The target is the SsrA-binding protein from an unclassified Elusimicrobiota bacterium, and the binder is a 74-residue minibinder.

Target sequence: MSPSNKKENSIKTISRNRRVHLRFTILESLEAGIVLHGYEVKSLREGKAQIEDGLVRIQNGEIFLMNAHIAPYAHLAHADYNPTRTRKLLLHKTEINRLFNKVQLKELTLVPLEVYFKNGKVKLSIGLAQGKKREDRREEIKKREVEREIRRKYKA

Starting binder, the first baseline: QRELEEEYDARVEEVYEHYRRTNDFFDRLIQATEDPEEKRAIERQWDESRDEIYDQFNAAEDLFDEQLEALRAQ

Computed backbone of the complex, before any changes:
């Protein structure tokens, strides 16, 4: 007879921001709650979220998820539902203040990283992100072009 | 189903307003307090209030799910 079974917290990914690392270096991440419409939870259970174009903003001591897409739930067709509506996030004020200071002072941005179920409730992972410069990409491309030209000219 | 959604959304808005006021209240109270032990007591009260607020969000979601399931079973 086995000793007592221990159950781990259940975490199930709904959607990841798969493009975030193309444009950003992620410096830290935090977990926040999301205030949702009831039918949005149903859509999220079906995996129907896209967060790559989303952005996290702090305004007047509140924190919001903007431009994240949650599809309308098929059985709840509202003509006026906006799939990219701004959504309120739940985070301690001390964390909101800390993030606000970092965003303002260091020209950083807040981006959604992952939306997931944790113990049956929807959570959002938020990334404090530093943008990658276009110049770094252009210098890489230029280096490859120069290498290609040298190889062609001096191998002949 | 629309009426259930509207009732749920209204309840969630109420709980969010309570959360927002609670956040602002405890933040001000902490800022006005210098004694470290008193700050710790306030932080414990804040954590308890936050847990209660999360329970209210969870209860609203559970009720909505229950009512929607009952409606679809008719």
């Amino acid at each position: 007879m086995s000793p007592s079974n221990k159950k781990e917290n259940s975490i199930k990914t709904i959607s990841r921001n798969r493009r975030v690392h193309l444009r950003f270096t992620i410096l830290e991440s935090l977990e926040a709650g999301i205030v949702l419409h009831g039918y949005e939870v149903k859509s999220l259970r079906e995996g129907k979220a896209q967060i790559e174009d989303g952005l996290v903003r702090i305004q007047n001591g509140e924190i919001f998820l903007m431009n994240a897409h949650i599809a309308p739930y098929a059985h709840l067709a509202h003509a006026d539902y906006n799939p990219t509506r701004t959504r309120k996030l739940l985070l301690h004020k001390t964390e909101i203040n800390r993030l606000f200071n970092k965003v303002q002072l260091k020209e950083l941005t807040l981006v959604p990283l992952e939306v997931y179920f944790k113990n049956g409730k929807v959570k959002l992972s938020i990334g404090l992100a530093q943008g990658k410069k276009r110049e770094d990409r252009r210098e890489e491309i230029k280096k490859r072009e120069v290498e290609r030209e040298i190889r062609r000219k001096y191998k002949a | 189903q629309r009426e259930l959604e509207e009732e749920y959304d209204a309840r969630v808005e109420e709980v969010y307003e309570h959360y927002r006021r609670t956040n602002d209240f405890f933040d001000r109270l902490i800022q006005a307090t210098e004694d470290p032990e008193e700050k710790r007591a306030i932080e414990r009260q804040w954590d308890e209030s936050r847990d209660e607020i999360y329970d209210q969000f969870n209860a609203a979601e559970d009720l909505f799910d229950e009512q929607l399931e009952a409606l679809r079973a008719q």

Every structure and every outcome below is a prediction model's opinion of the interface, not something measured at the bench.

## Variant 1: Y8F and F64W

Two aromatic residues on the binder were changed together. Tyr8, in helix 1, packed against the target's His37 and Gly38. Phe64, in helix 2, also packed against Gly38. The binder was changed by Y8F and F64W, and what followed for predicted binding was a severe impairment. The baseline stayed as it was. The model settled on no clear placement for either new side chain, so there are no new contacts to read. Phenylalanine lacks tyrosine's hydroxyl and tryptophan is bulkier than phenylalanine; either change might have hurt, and this pair can't separate them.

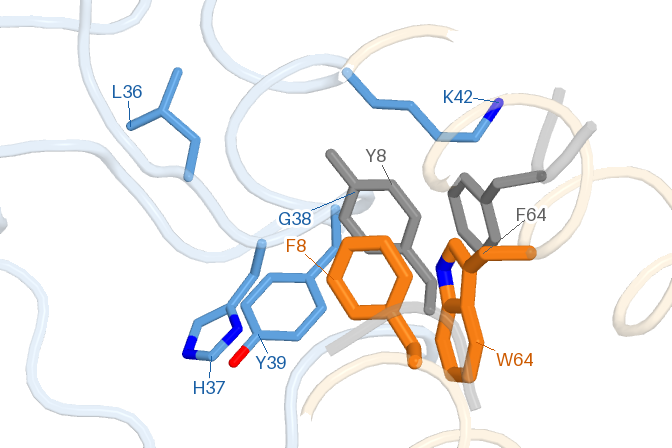
Y8F and F64W, with old side chains in gray and new ones in orange, near the target's Leu36, His37, Gly38, Tyr39 and Lys42 in blue. Each close-up shows one of several predicted models, with close polar atoms joined by dashes; only those that persist from model to model count as bonds in the text.

## Variant 2: F57L

Phe57 sits in helix 2 of the binder, where it packed on two nonpolar target residues, Val35 and Leu90. Introducing F57L was predicted to lower binding to the target by a large margin, and the mutation was dropped. Leu57 had no reliable position in the model. Leucine is nonpolar too, but it is smaller and has no aromatic ring, so it probably fills this spot less well.

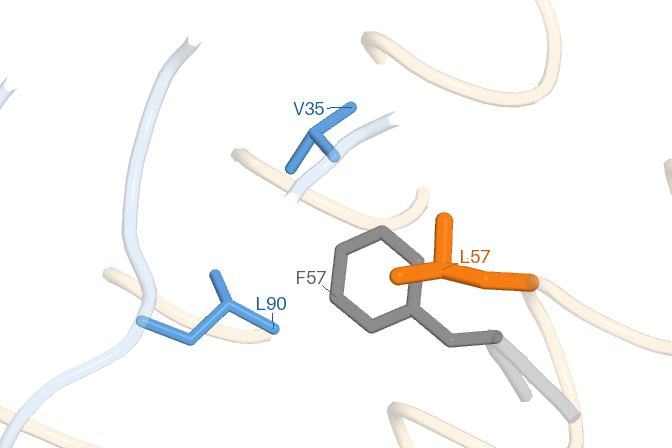
F57L beside the target's Val35 and Leu90.

## Variant 3: Y54E

Tyr54, one turn before Phe57 in helix 2, packed on the target's Leu90. The mutation replaced this aromatic ring with a negatively charged side chain. In Y54E versus the baseline, the predicted binding advantage went to the variant, and Y54E was carried forward. Glu54 gave up Leu90 and turned to the target's Lys121 and Lys123, forming salt bridges with both. Opposite charges meeting is the likely reason. Elsewhere, the binder's Tyr8 gained an H-bond to the backbone of the target's Leu36, while Asn23 and Trp46 picked up contacts with His92.

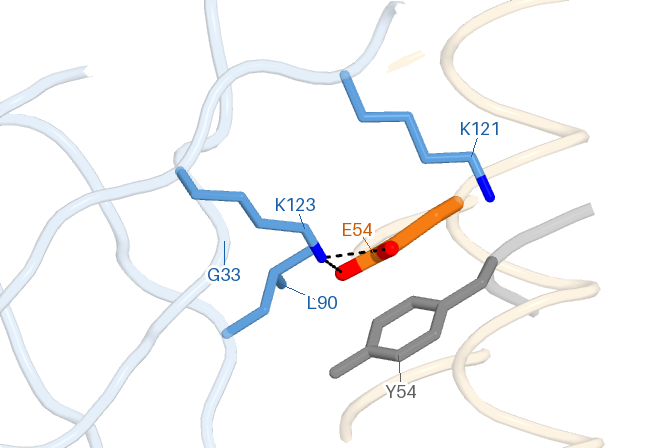
Y54E near the target's Gly33, Leu90, Lys121 and Lys123.

## Variant 4: R20H

With Y54E in the baseline, the next mutation fell in helix 1. Arg20 packed on the target's Glu62 and formed a salt bridge with it. The predicted verdict on R20H was strongly reduced binding, so arginine remained. The model gave His20 no dependable placement. Histidine is mostly uncharged at neutral pH, so it would be a weaker partner for an acidic residue, which may account for the loss.

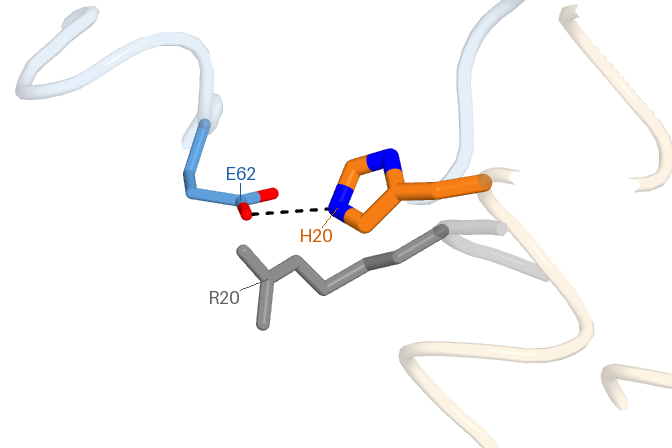
R20H beside the target's Glu62.

## Variant 5: F57R

Position 57 came up again, with Phe57 still packed on the target's Val35 and Leu90. Here F57R was examined, and predicted binding to the target was greatly diminished by it. The baseline did not change. Arg57 could not be placed with confidence. A positive charge set against two nonpolar residues is a poor match, and that is the simplest inference.

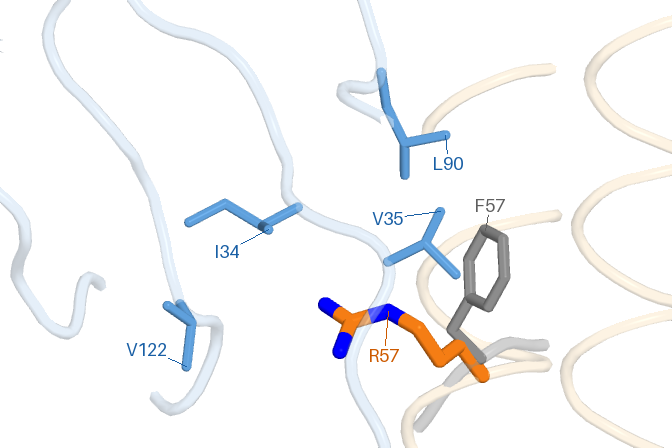
F57R near the target's Ile34, Val35, Leu90 and Val122.

## Variant 6: F57H

This mutation swapped the same Phe57, with its same two nonpolar partners, for a residue that keeps an aromatic ring. For F57H, the consequence for predicted complex formation with the target was a large loss, and phenylalanine was kept. His57 had no trustworthy pose either. Its ring is smaller and more polar than phenylalanine's, so a ring alone does not seem to be enough here.

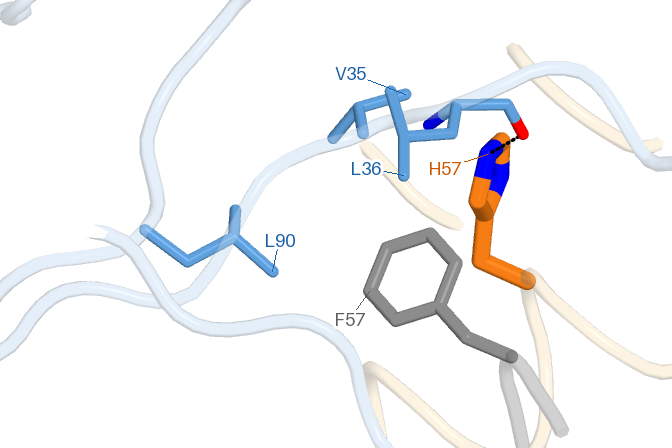
F57H near the target's Val35, Leu36 and Leu90.

## Variant 7: R2N and Y19V

Both mutations were in helix 1. Arg2 had no steady target contact in the baseline. Tyr19 packed on the target's Leu90 and made an H-bond to the backbone of Leu91. The binder was changed by R2N and Y19V, and the predicted result was a marked impairment of binding. Neither mutation was kept, and neither new side chain was confidently placed. Valine is much smaller than tyrosine and cannot make a side-chain H-bond, so Y19V is a plausible cause, but R2N was not tested separately.

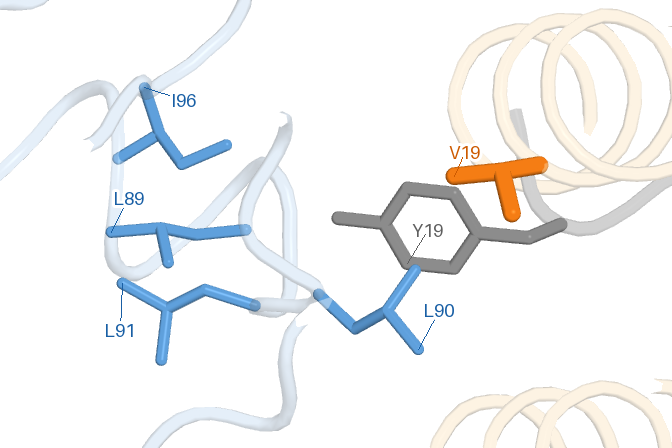
Y19V near the target's Leu89, Leu90, Leu91 and Ile96.

## Variant 8: E61F

Glu61, in helix 2, packed on the target's Val41 and formed a salt bridge with Arg45. The mutation traded that charge for a large nonpolar ring. Introducing E61F was predicted to raise binding to the target substantially, and it joined the baseline. Phe61 packed across Gly38, Val41, Lys42 and Arg45. The wider packing surface probably outweighed the lost salt bridge. Two contacts also appeared elsewhere: the binder's Asp9 made an H-bond to His37, and its Glu69 a salt bridge with Lys42.

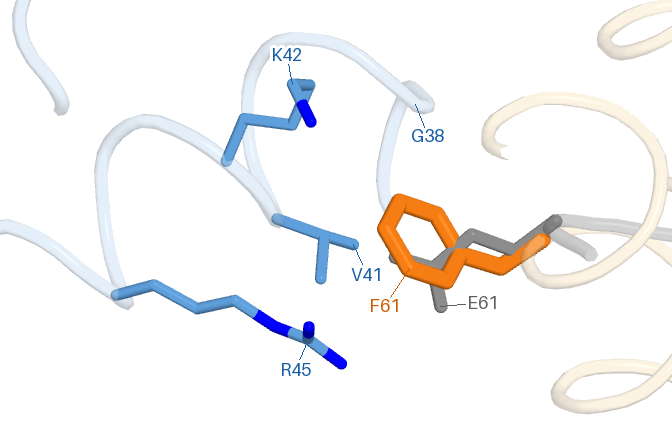
E61F near the target's Gly38, Val41, Lys42 and Arg45.

## Variant 9: D9Y and R72N

Asp9, in helix 1, held its H-bond to the target's His37. Arg72, near the end of helix 2, only grazed Tyr73, His75 and Leu76. In D9Y with R72N versus the baseline, the predicted binding advantage stayed with the baseline. Tyr9 kept the H-bond to His37 and packed on it as well, while Asn72 touched nothing steadily. Binder salt bridges from Arg2 to the target's Asp80 and from Glu69 to Lys42 disappeared. Those losses may explain the result, though not which mutation caused it.

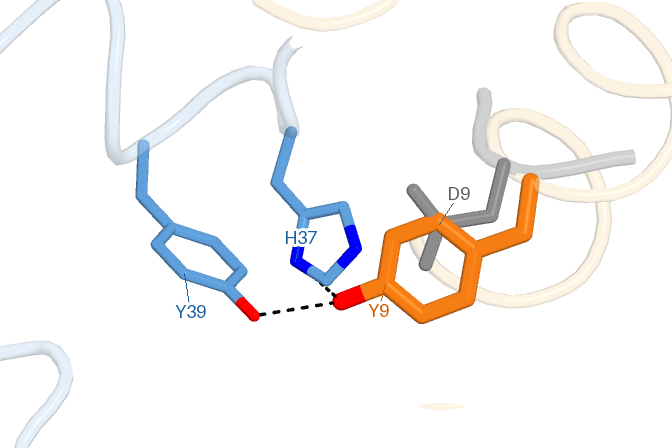
D9Y near the target's His37 and Tyr39.

## Variant 10: R20K and R50Y

Arg20 packed on the target's Glu62. Arg50, in helix 2, packed on His92 but sat close to Lys123, another positive charge. The predicted verdict on R20K with R50Y was improved binding, and both were carried forward. Lys20 still packed on Glu62 and formed a salt bridge with it. Tyr50 packed on Leu90 and His92 and made H-bonds to the backbone of Gly33 and Leu90. Removing the like-charge clash and adding an aromatic ring may have helped, but the two mutations' shares can't be divided.

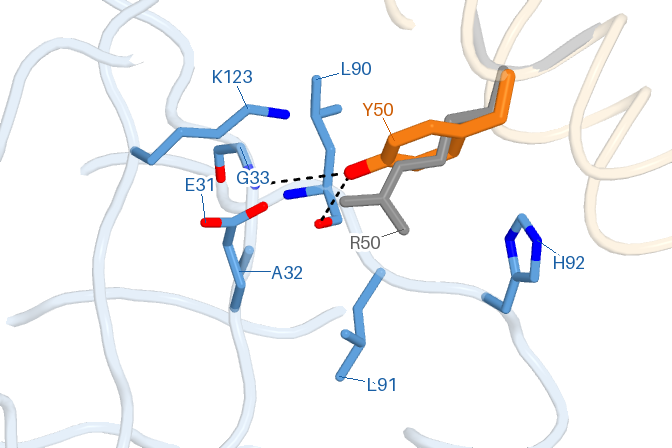
R50Y near the target's Glu31, Ala32, Gly33, Leu90, Leu91, His92 and Lys123.

## Variant 11: D27Y

The baseline now carried Y54E, E61F, R20K and R50Y. Asp27, in helix 1, packed on the target's Lys93. Here D27Y was examined, and predicted binding to the target was essentially unaffected by it. The baseline was retained. Tyr27 still packed on Lys93, and it added packing on Thr94 and Asn97 plus an H-bond to Asn97. The contacts alone don't explain why these additions brought no gain.

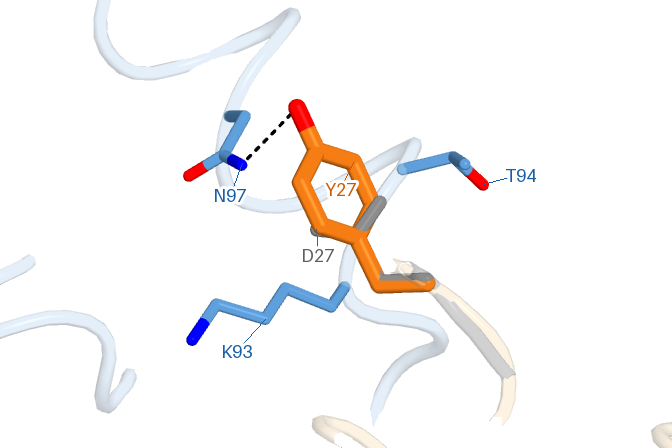
D27Y near the target's Lys93, Thr94 and Asn97.

## Variant 12: Y19F and N23E

Tyr19 packed on the target's Leu90 and made an H-bond to the backbone of Leu91. Asn23, one turn further along helix 1, made H-bonds to the backbone of Leu91 and Lys93 and packed on His92 and Lys93. For Y19F with N23E, the consequence for predicted complex formation was a heavy loss, and both were dropped. Phe19 kept its packing but lost the H-bond. Glu23 kept Lys93 but lost Leu91 and His92. The binder's Lys20 gained an H-bond to the backbone of Gly61, evidently too little to compensate. Fewer polar links to Leu91 are a likely factor, from either mutation or both.

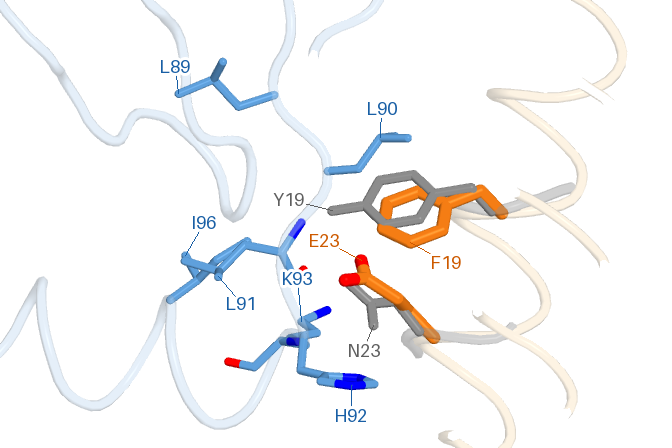
Y19F and N23E near the target's Leu89, Leu90, Leu91, His92, Lys93 and Ile96.

## Variant 13: N23W

This time Asn23, with its contacts to the target's Leu91, His92 and Lys93, was changed alone. The binder was changed by N23W, and a severe impairment of binding was predicted. Asparagine stayed. Trp23 kept the H-bond to the backbone of Leu91 and packed on Gly61, Glu62, Lys93 and Ile96, but it lost the H-bond to Lys93's backbone and the packing on His92. The binder's Asp27 also came away from Lys93. A much bulkier side chain probably disturbs this compact, polar arrangement.

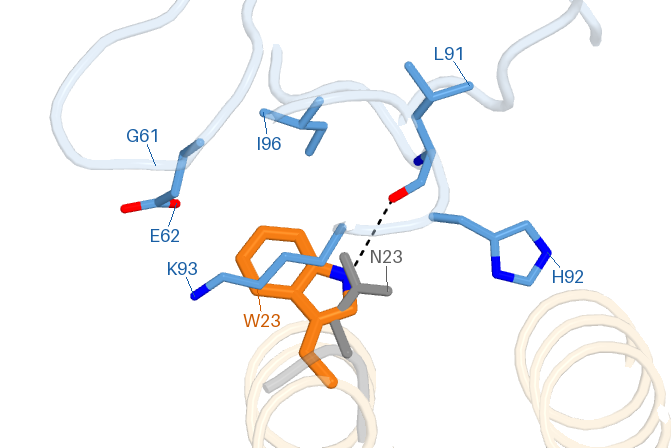
N23W near the target's Gly61, Glu62, Leu91, His92, Lys93 and Ile96.

## Variant 14: V12S

Val12, in helix 1, made only glancing contact with the target's Val35. Introducing V12S was predicted to leave binding to the target about as it was, and the baseline was unchanged. Ser12 touched Val35 just as lightly. With so little contact at stake, the change from nonpolar to polar probably had little to act on.

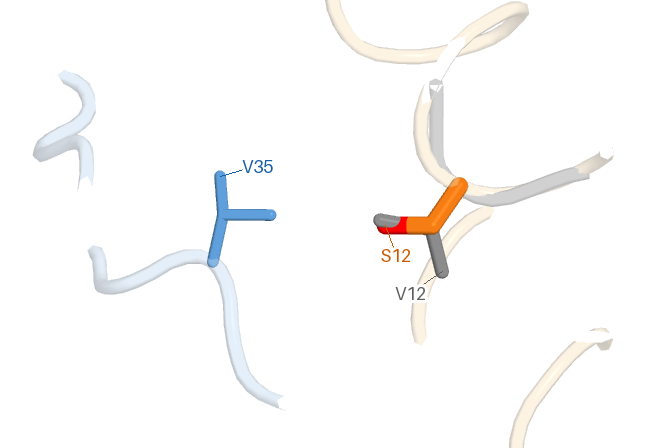
V12S beside the target's Val35.

## Variant 15: D9P

Asp9 again held its H-bond to the target's His37. In D9P versus the baseline, the predicted binding advantage went heavily to the baseline. Pro9 had no steady target contact, and the binder's Glu5 lost its packing on Tyr39. Arg72 gained an H-bond to Tyr73, which did not rescue the design. Proline fits poorly inside a helix, so the damage probably reached beyond one lost H-bond.

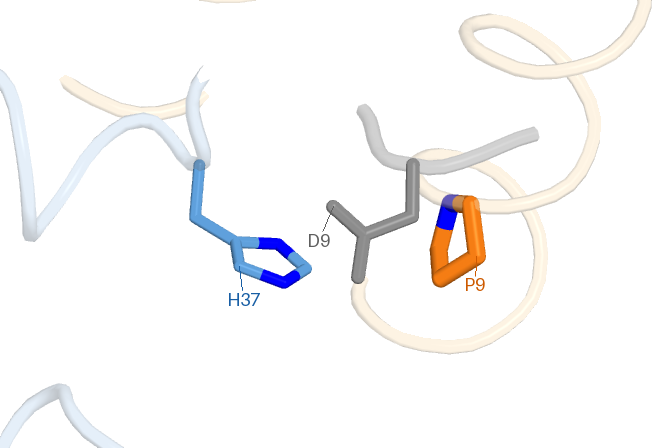
D9P beside the target's His37.

## Variant 16: Y8S and Y50K

Tyr8 made an H-bond to the backbone of the target's Leu36 and packed on Leu36, His37 and Gly38. Tyr50 made H-bonds to the backbone of Gly33 and Leu90 and packed on Leu90 and His92. The predicted verdict on Y8S with Y50K was reduced binding, and both tyrosines stayed. Ser8 merely brushed Gly38. Lys50 kept its packing but lost the H-bonds and sat near the like-charged Lys123. Phe61 also lost its packing on Arg45. Both swaps removed useful contacts, so the blame can't be assigned to one.

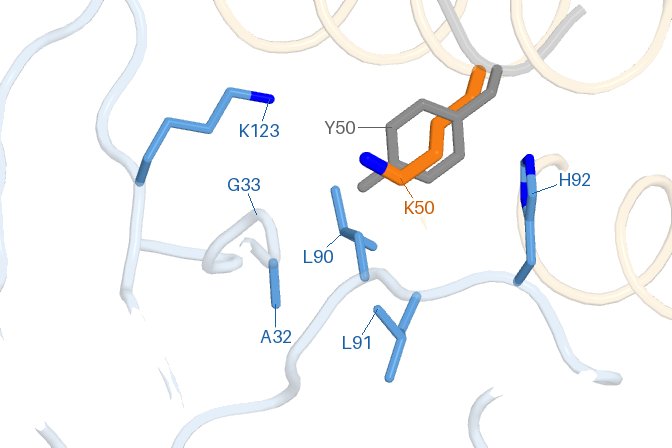
Y50K near the target's Ala32, Gly33, Leu90, Leu91, His92 and Lys123.

## Variant 17: L68F

Leu68, in helix 2, packed on the target's Lys42 and Leu76. Here L68F was examined, and predicted binding was roughly unaffected by it. Leucine remained in the baseline. Phe68 kept both partners and added Tyr73, while the binder's Glu5 lost its packing on His78. The gain and the loss may have roughly cancelled.

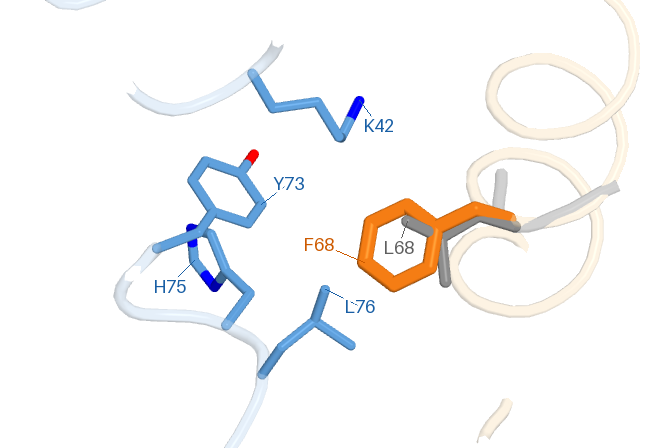
L68F near the target's Lys42, Tyr73, His75 and Leu76.

## Variant 18: D9H and R72W

Asp9 made its H-bond to the target's His37, and Arg72 barely reached Tyr73. For D9H with R72W, the consequence for predicted complex formation was no real difference, and the baseline was kept. His9 packed on His37 without the H-bond, and Trp72 packed on Leu76. Glu5 again lost its packing on His78. New packing may have offset the lost contacts, though the pair hides what each mutation did.

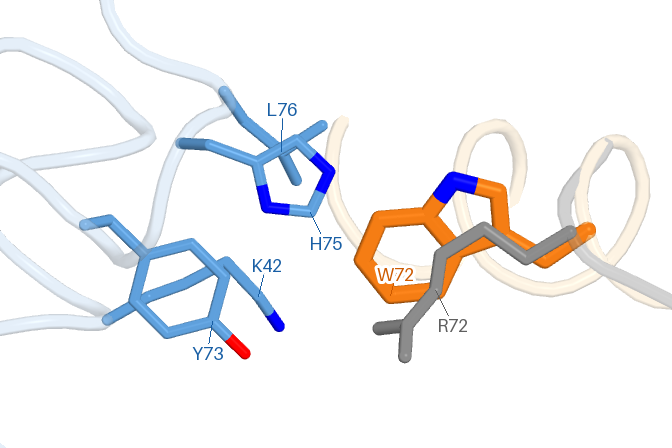
R72W near the target's Lys42, Tyr73, His75 and Leu76.

## The best design

The best design overall was the one from variant 10, carrying R20K, R50Y, Y54E and E61F. It was predicted to bind far better than the starting design.

Final sequence: QRELEEEYDARVEEVYEHYKRTNDFFDRLIQATEDPEEKRAIERQWDESYDEIEDQFNAAFDLFDEQLEALRAQ

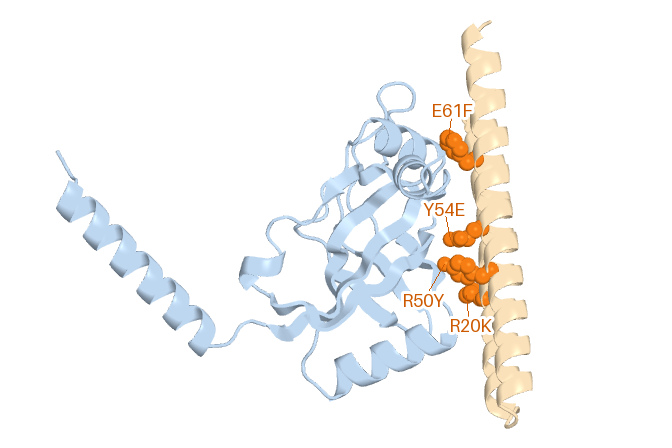
The whole final complex, with the target in pale blue, the binder in pale orange and the side chains that differ from the start as orange spheres.

## What this target wants from a binder

The predictions favor a nonpolar center with matched charges around it. At binder position 57, facing the target's Val35 and Leu90, phenylalanine is the clearest requirement: leucine, arginine and histidine were all predicted to be much worse. Position 61 favors a large nonpolar ring across Gly38, Val41, Lys42 and Arg45.

Around that center, charge matters. Glutamate at position 54 suits the target's Lys121 and Lys123. Position 20 appears to want a positive charge facing Glu62: arginine and lysine both served, while histidine did poorly. At position 50, tyrosine looks better than a positive charge near Lys123, though every test there came with a second mutation.

Helix 1 supplies polar links to the target's backbone. Asn23 is best left alone, since tryptophan failed by itself and glutamate failed alongside Y19F. Tyrosine is the safer choice at positions 8 and 19, although their replacements were only tested in pairs. Position 9 should not be proline; histidine was tolerated there together with R72W.

Positions 12, 27 and 68 each accepted the one substitution tried, with little predicted effect. D27Y and L68F are a useful caution: extra contacts do not guarantee stronger predicted binding. The main things to avoid are polar or undersized side chains at position 57, positive charges near Lys123, and a helix-breaking proline at position 9.